The target is a bacterial aspartate/homoserine dehydrogenase NAD-binding domain-containing protein.

Target sequence: MPNDLFRVAVVGAGETGTPLLRKLLAAPFVELLGVADLDAEAPGMRLASHRGVKTTTDFQELARLGEQLDVLIDVTGVPAVRESLRKAMQETGNHHTVIVHEMVVQLMLSLLNGELVRLKHDTQDY

Starting antibody Fv, with each chain numbered sequentially: VH: QVQLVQSGAEVKKPGSSVKVSCKASGGTFKVYVDSWVRQAPGQGLEYLGEVWESFGYRNYNKKFKGRVTITADKSTSTAYMELSSLRSEDTAVYYCARGFLPSLSSRTLFAYWGQGTMVTVSS VL: DVVMTQSPLSLPVTLGQPASISCRSSQSLLNFFGDNDLNWFQQRPGQSPRRLIYKGSNRSSGVPDRFSGSGSGTDFTLKISRVEAEDVGVYYCMQSLYDPYTFGQGTKLEIK

Structure prediction before any mutation:
């Protein structure tokens, strides 16, 4: 039988990730399994928690969801995060979950909008 | 607030190896990146590579492929850079630098620097 | 590797006067997020480098406001509005978009 749900998780819940999260939460064909950021108070973390979606400050928990997860979206722009997620798939033998780079998200949103959409990132120095 | 203290100067023969340590103190961020940069006498800066211990991620400048290894020990808050098959051209001051990732949308690279470690390669 | 070219390499400046250092990259440093991955460092005589500017124009914590960065893509400028004696040293630009990260040759700032 066809499964009409995409089981999705998102890594990166700052200002960049929040518009994507709103769309995922509104989509009847999406089951959002979790949202991760190192900052528990990030806008997307608060949004997800308010809607009863699992949040975590350890993004590798999302990689460990196993093959129940269809799509893992990385909107961090951090190469070390992307490589860590890829390594987790290899180490757990997961050949099902697709990791989506934020460049792909930006490309798809731009195509649907008919012009280039840029994702914003924070510029704070700590 | 964060201090990076490196191991002392070393004199090495060609063909040997050197391992430089960089101990961090202070700071409260969970995720760090430790980078290494060198400076030959009277010359500019050259990037060697980095380690993200929390993510199990390492990246090395391909110019040094096979000769450089960068590691970190979280329990002692110490990063290490090992350079093998030393040549006279490797004579330089070696610096460690630390960056932070307080959130997945906000990162800071090369925020704090160690004092440098002179490595002299001579026969 | 991305080549970073600084100009001038030697910059004698009268105390209290402005200084300007140019950095050109062999490839655009504008990333997909609209940020320029260009950094400026100061190395005072006998000291470790210190980061002054990140993402092209953002001052690091504790850096005086007389330092400013500008530019985009391939051409970047570091300006010091009024040079002080403590500003003597070598200034480097560095790109952090492409592997490996690469530095400019350095610009030595001296008081006339």
């Amino acid at each position: 039988m066809p499964n009409d749900l995409f089981r999705v998780a998102v890594v990166g819940a700052g200002e960049t990730g929040t518009p994507l999260l709103r769309k995922l939460l509104a989509a009847p064909f999406v089951e959002l399994l979790g949202v991760a950021d190192l900052d528990a108070e990030a806008p997307g973390m608060r949004l997800a928690s308010h809607r009863g979606v699992k949040t975590t400050t350890d993004f590798q928990e999302l990689a460990r969801l196993g093959e129940q997860l269809d799509v893992l979206i990385d909107v961090t722009g951090v190469p070390a995060v992307r490589e860590s997620l890829r390594k987790a798939m290899q180490e757990t033998g997961n050949h099902h979950t697709v990791i989506v780079h934020e460049m792909v998200v930006q490309l798809m949103l731009s195509l649907l909008n008919g012009e280039l959409v840029r994702l914003k990132h924070d510029t704070q120095d700590y | 607030q964060v201090q990076l203290v490196q191991s002392g100067a070393e004199v090495k023969k060609p063909g040997s190896s050197v391992k430089v340590s960089c101990k961090a103190s202070g700071g409260t961020f969970k995720v760090y990146v430790d980078s290494w940069v060198r400076q030959a006498p009277g010359q500019g800066l050259e990037y060697l590579g980095e380690v993200w211990e929390s993510f199990g991620y390492r990246n090395y400048n391909k110019k040094f492929k096979g000769r450089v290894t960068i590691t970190a020990d979280k329990s002692t808050s110490t990063a290490y850079m090992e350079l093998s098959s030393l040549r006279s051209e490797d004579t330089a001051v070696y610096y460690c630098a630390r960056g932070f990732l307080p959130s997945l949308s906000s990162r800071t690279l090369f925020a704090y620097w160690g004092q440098g470690t002179m490595v002299t390669v001579s026969s | 590797d991305v080549v970073m070219t600084q100009s001038p390499l030697s910059l004698p400046v009268t105390l209290g006067q402005p200084a300007s250092i140019s950095c050109r990259s062999s490839q655009s440093l504008l990333n997909f997020f609209g940020d320029n991955d260009l950094n400026w460092f100061q190395q005072r005589p006998g000291q470790s480098p210190r980061r002054l500017i990140y993402k092209g124009s953002n001052r690091s914590s504790g850096v005086p406001d007389r330092f400013s960065g500008s530019g985009s893509g391939t051409d970047f400028t570091l300006k010091i509005s009024r040079v002080e004696a403590e500003d003597v040293g070598v200034y480097y630009c560095m790109q952090s978009l492409y592997d490996p990260y690469t530095f400019g040759q350095g610009t030595k700032l001296e008081i006339k």

All structures and binding effects described here are computed predictions, and none has been measured.

## Mutant 1: VH 102 and 108

The swaps are P to E at VH position 102 and T to S at VH position 108, both in CDR-H3. The proline rests against target Y126, while the threonine grazes target Q124, D125 and Y126.

Predicted binding is essentially unchanged, so the starting design remains the incumbent, the design to beat. The glutamate only brushes target D39, and the serine has no steady partner. Other contacts with target D122, D125 and Y126 also disappear, suggesting that these links to the target's C-terminal tail contribute little.

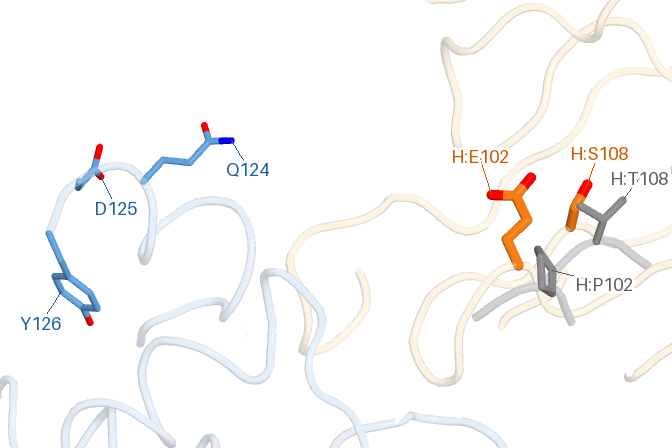
P to E at VH position 102 and T to S at VH position 108, with old side chains gray, new ones orange and target Q124, D125 and Y126 blue. Dashes in these pictures mark polar contacts in a single prediction; the text follows the consensus of the predictions, so the two can differ.

## Mutant 2: VL 34 and 54

This mutant combines G to R at VL position 34 with Y to N at VL position 54. The CDR-L1 glycine just reaches target R118. The framework tyrosine lies against target D125 and hydrogen-bonds to the target backbone there and at T123.

The predicted effect is neutral, and neither swap is kept. The arginine meets target R118, where like charges may offset the added contact. The asparagine loses the tyrosine's hydrogen bonds, again hinting that the tail matters little.

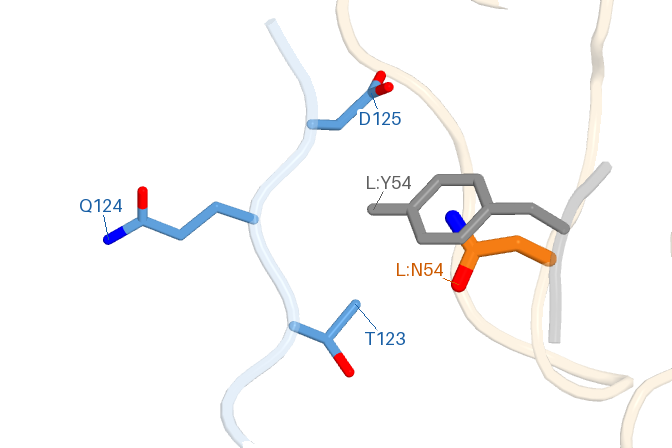
Y to N at VL position 54, with target T123, Q124 and D125.

## Mutant 3: VL 55 and 61

CDR-L2 receives K to H at VL position 55 and S to Y at VL position 61. The lysine hydrogen-bonds to the backbone of target D122, and the serine's backbone bonds to target D125.

Predicted binding holds level, and the incumbent stays. The histidine gives up the lysine's bond. The tyrosine keeps the serine's, a reminder that backbone bonds can survive a large change of side chain.

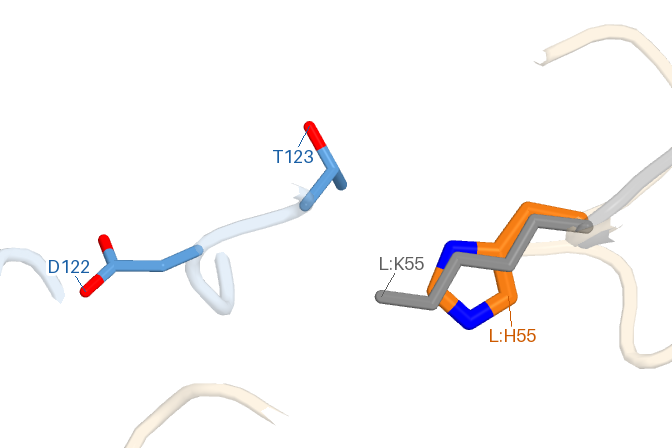
K to H at VL position 55, with target D122 and T123.

## Mutant 4: VH 102

P to E at VH position 102 now comes alone, replacing the ring that leans on target Y126.

The mutant is a comparable predicted binder and is set aside. The glutamate lies against target Q124, the backbone of VH G56 bonds to target K87, and VH L104 reaches target F59. New contacts need not add up to a gain.

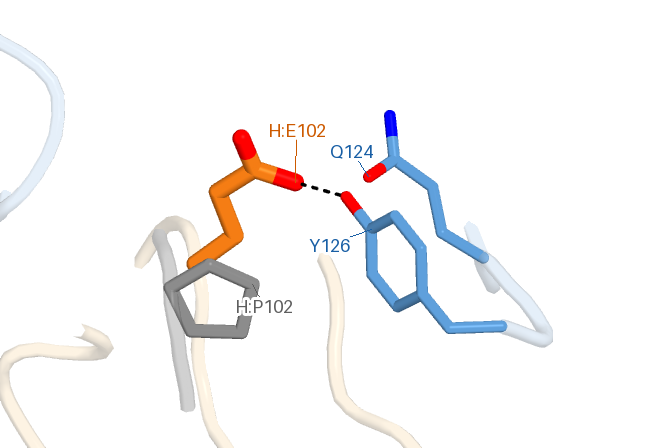
P to E at VH position 102, with target Q124 and Y126.

## Mutant 5: VH 104 and VL 54

L to I at VH position 104 accompanies Y to I at VL position 54. The CDR-H3 leucine nestles among target D37, L38 and T76, with its backbone bonded to D37. The tyrosine holds target T123 and D125.

The predicted effect is strongly negative, and both swaps are dropped. No reliable bound structure emerges. Because the tyrosine was replaced without evident cost in mutant 2, suspicion falls on VH 104, where isoleucine's branch near the backbone may spoil the fit. Neither swap is isolated, however.

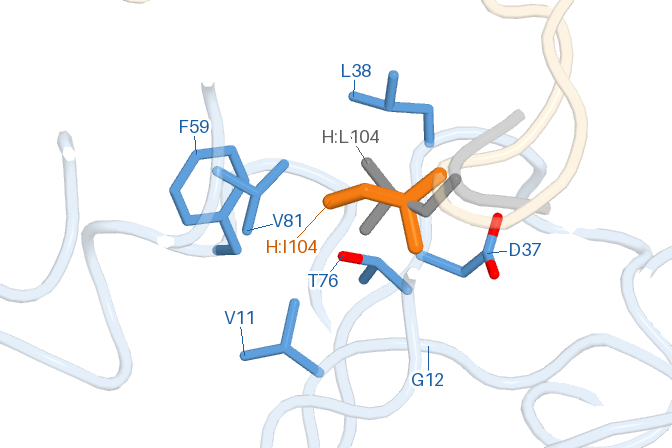
L to I at VH position 104, with target residues including D37, L38, F59 and T76.

## Mutant 6: VH 57 and VL 33

Here Y to F at VH position 57 removes a hydroxyl, and F to Y at VL position 33 adds one. The original CDR-H2 tyrosine contacts target A80 and E83, and the CDR-L1 phenylalanine contacts target E102, L119 and H121.

This is a poorer predicted binder, so the incumbent stands. The complex is too uncertain to show why. The hydroxyl might be useful at VH 57, costly to bury at VL 33, or both.

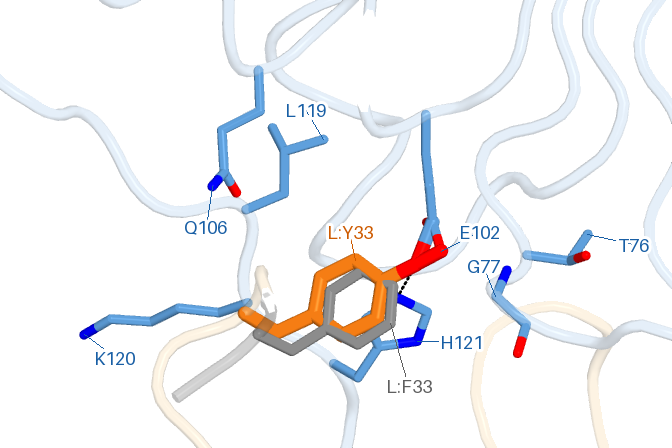
F to Y at VL position 33, with target residues including T76, E102, L119 and H121.

## Mutant 7: VH 104

The only swap is L to N at VH position 104, the residue lodged against target D37, L38 and T76.

It is predicted to impair binding severely and is rejected. The binder cannot be placed with confidence, but this time the loss belongs to one position. Asparagine is close to leucine in size yet polar, so the site probably needs a hydrophobic occupant.

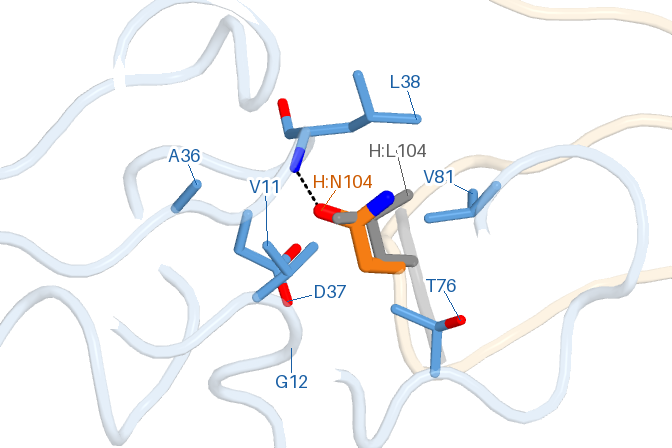
L to N at VH position 104, with target residues including V11, D37, L38 and T76.

## Mutant 8: VH 57 and 105

Y to D at VH position 57 is paired with S to A at VH position 105. The tyrosine covers A80 and E83 on a target helix, and the serine hydrogen-bonds to target D122.

The result is a much poorer predicted binder, which is discarded. Without a dependable pose, the cause is conjecture. Aspartate would remove an aromatic surface and put negative charge near target E83, while alanine cannot make a side-chain hydrogen bond.

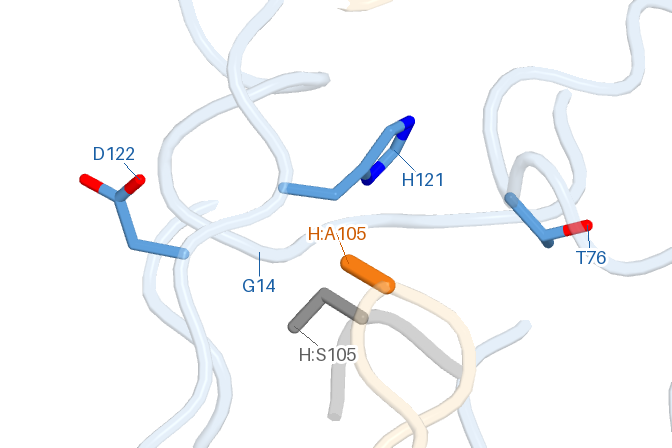
S to A at VH position 105, with target G14, T76, H121 and D122.

## Mutant 9: VL 32

The swap is F to I at VL position 32, in CDR-L1. The phenylalanine sits against target M103, and its backbone bonds to target R118.

The predicted effect is positive, and this mutant becomes the incumbent. The isoleucine contacts target E102, M103 and Q106, while its backbone bonds to Q106 and to the backbone of target L119. CDR-H3 also gains contacts with target F59, V78 and H121. A smaller side chain plausibly lets CDR-L1 settle close enough for the backbones to pair.

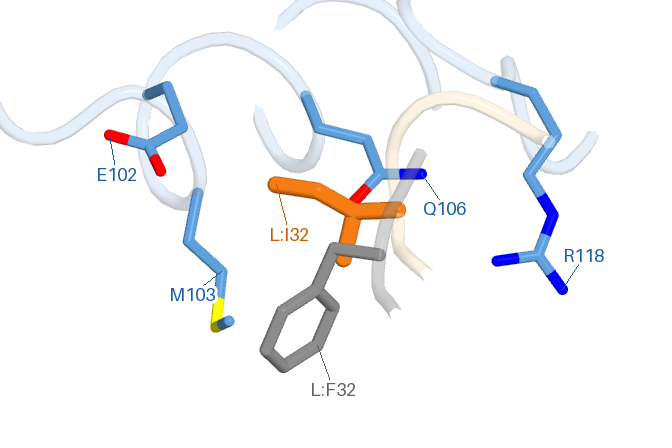
F to I at VL position 32, with target E102, M103, Q106 and R118.

## Mutant 10: VH 104 and VL 35

L to N at VH position 104 is combined with D to T at VL position 35. The leucine now touches target G12, D37, L38, F59 and T76, whereas the aspartate skims target H121.

The pair is predicted to impair binding greatly and is not carried forward. There is no trustworthy pose to inspect, but mutant 7 suggests that losing the leucine is explanation enough. The effect of the VL swap remains unknown.

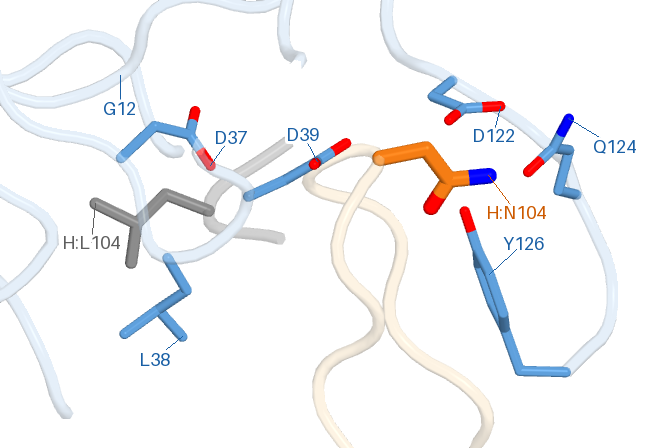
L to N at VH position 104, laid onto the earlier design's pose, with target residues including G12, D37 and L38.

## Mutant 11: VH 56 and 102

This mutant carries G to D at VH position 56 and P to E at VH position 102. The CDR-H2 glycine scarcely reaches target K87, and the proline rests on target Y126.

It is a better predicted binder, and both swaps enter the incumbent. The aspartate's backbone bonds to target K87, while the glutamate only grazes target L38, D39 and Q124. Mutant 4 had the same glutamate and backbone bond without benefit, so attraction between the aspartate and the lysine may be the difference. That is tentative, since no salt bridge is modelled and the background has changed.

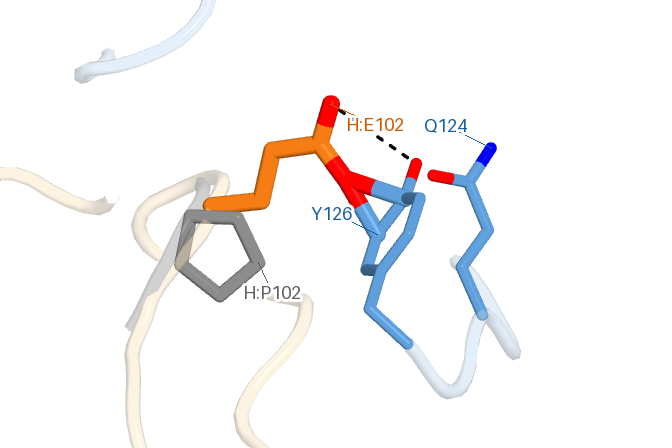
P to E at VH position 102, with target Q124 and Y126.

## Mutant 12: VH 108 and VL 32

T to H at VH position 108 comes with I to V at VL position 32. The threonine brushes target D125. The isoleucine contacts target E102 and Q106 and pairs its backbone with that of target L119.

Together they are predicted to improve binding, giving a new incumbent. The histidine makes no lasting target contact. The valine keeps the isoleucine's interactions and also packs against target L119. Nearby, VL F33 reaches target V75 and T76, and the backbone of VL L30 bonds to target R118. Closer seating of CDR-L1 is a reasonable explanation, though the credit cannot be divided between the swaps.

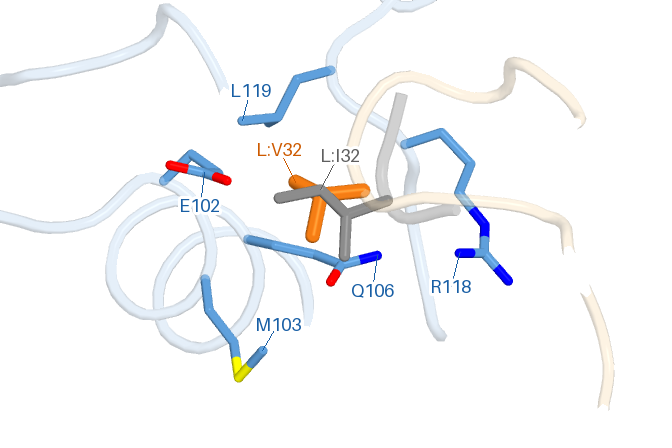
I to V at VL position 32, with target E102, M103, Q106, R118 and L119.

## Mutant 13: VH 104 and VL 32

The swaps are L to R at VH position 104 and V to S at VL position 32. The leucine fits among target D37, L38, F59 and T76, and the valine among target E102, Q106 and L119.

The predicted effect is sharply negative, leaving the incumbent in place. The arginine merely skirts target G14, D37 and D39, without the leucine's packing or backbone bond. The serine retains the backbone pairing with target L119 and bonds to target Q106. The long, charged arginine is therefore the likelier cause.

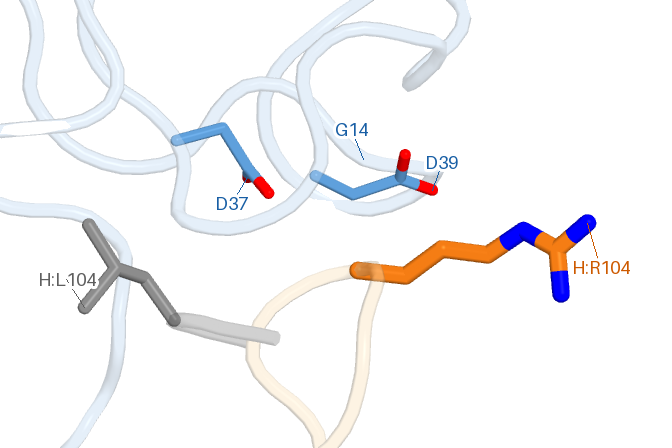
L to R at VH position 104, with the old binder laid onto the new pose beside target G14, D37 and D39.

## Mutant 14: VL 30 and 32

L to Q at VL position 30 joins V to N at VL position 32. The leucine lies along target R118 and bonds to it through its backbone. The valine touches target E102, Q106 and L119.

Predicted binding is about the same, so the incumbent is retained. The glutamine still contacts target R118 but loses the bond. The asparagine bonds to target E102 and preserves the backbone pairing with target L119, suggesting that compactness matters more than hydrophobicity at VL 32.

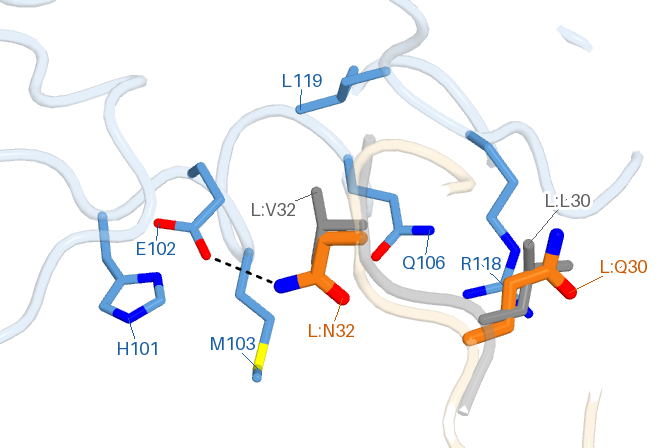
V to N at VL position 32 and L to Q at VL position 30, with target residues including E102, Q106, R118 and L119.

## What the predictions favor

The best design is mutant 12, a far better predicted binder than the start. It differs by carrying VH D56, E102 and H108 and VL V32.

Its sequence: VH: QVQLVQSGAEVKKPGSSVKVSCKASGGTFKVYVDSWVRQAPGQGLEYLGEVWESFDYRNYNKKFKGRVTITADKSTSTAYMELSSLRSEDTAVYYCARGFLESLSSRHLFAYWGQGTMVTVSS VL: DVVMTQSPLSLPVTLGQPASISCRSSQSLLNVFGDNDLNWFQQRPGQSPRRLIYKGSNRSSGVPDRFSGSGSGTDFTLKISRVEAEDVGVYYCMQSLYDPYTFGQGTKLEIK

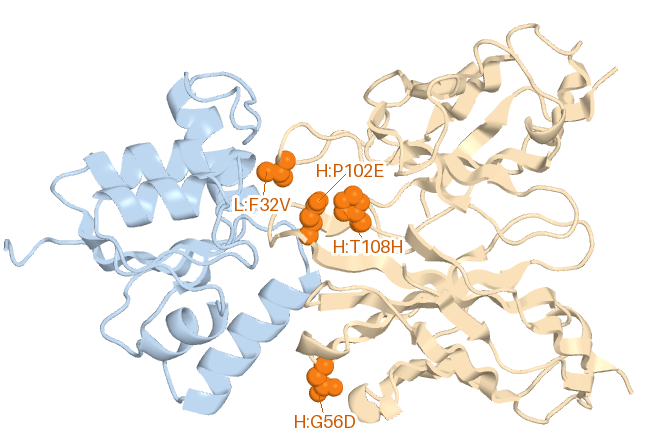
The whole final complex, with the target pale blue, the binder pale orange and side chains that differ from the start as orange spheres.

Above all, the predictions favor leucine at VH 104, packed among target D37, L38, F59 and T76. They also favor a compact residue at VL 32, beside target E102 and Q106, with its backbone paired to target L119. Isoleucine outperforms phenylalanine there, and valine and asparagine both serve in the combinations tried.

Aromatic residues supply much of the remaining modelled interface. VL F33 lies between the target's V75 to G77 loop, E102 and L119. VH W52, F55 and Y57 surround target A80, although the first two were never varied. An acidic residue at VH 56, near target K87, may help.

The predictions argue against polar or charged residues at VH 104, and possibly even isoleucine. They also counsel caution in replacing VH Y57 or VL F33, though that evidence comes from paired swaps. Contacts with the target's tail, D122 to Y126, appear the least important to preserve.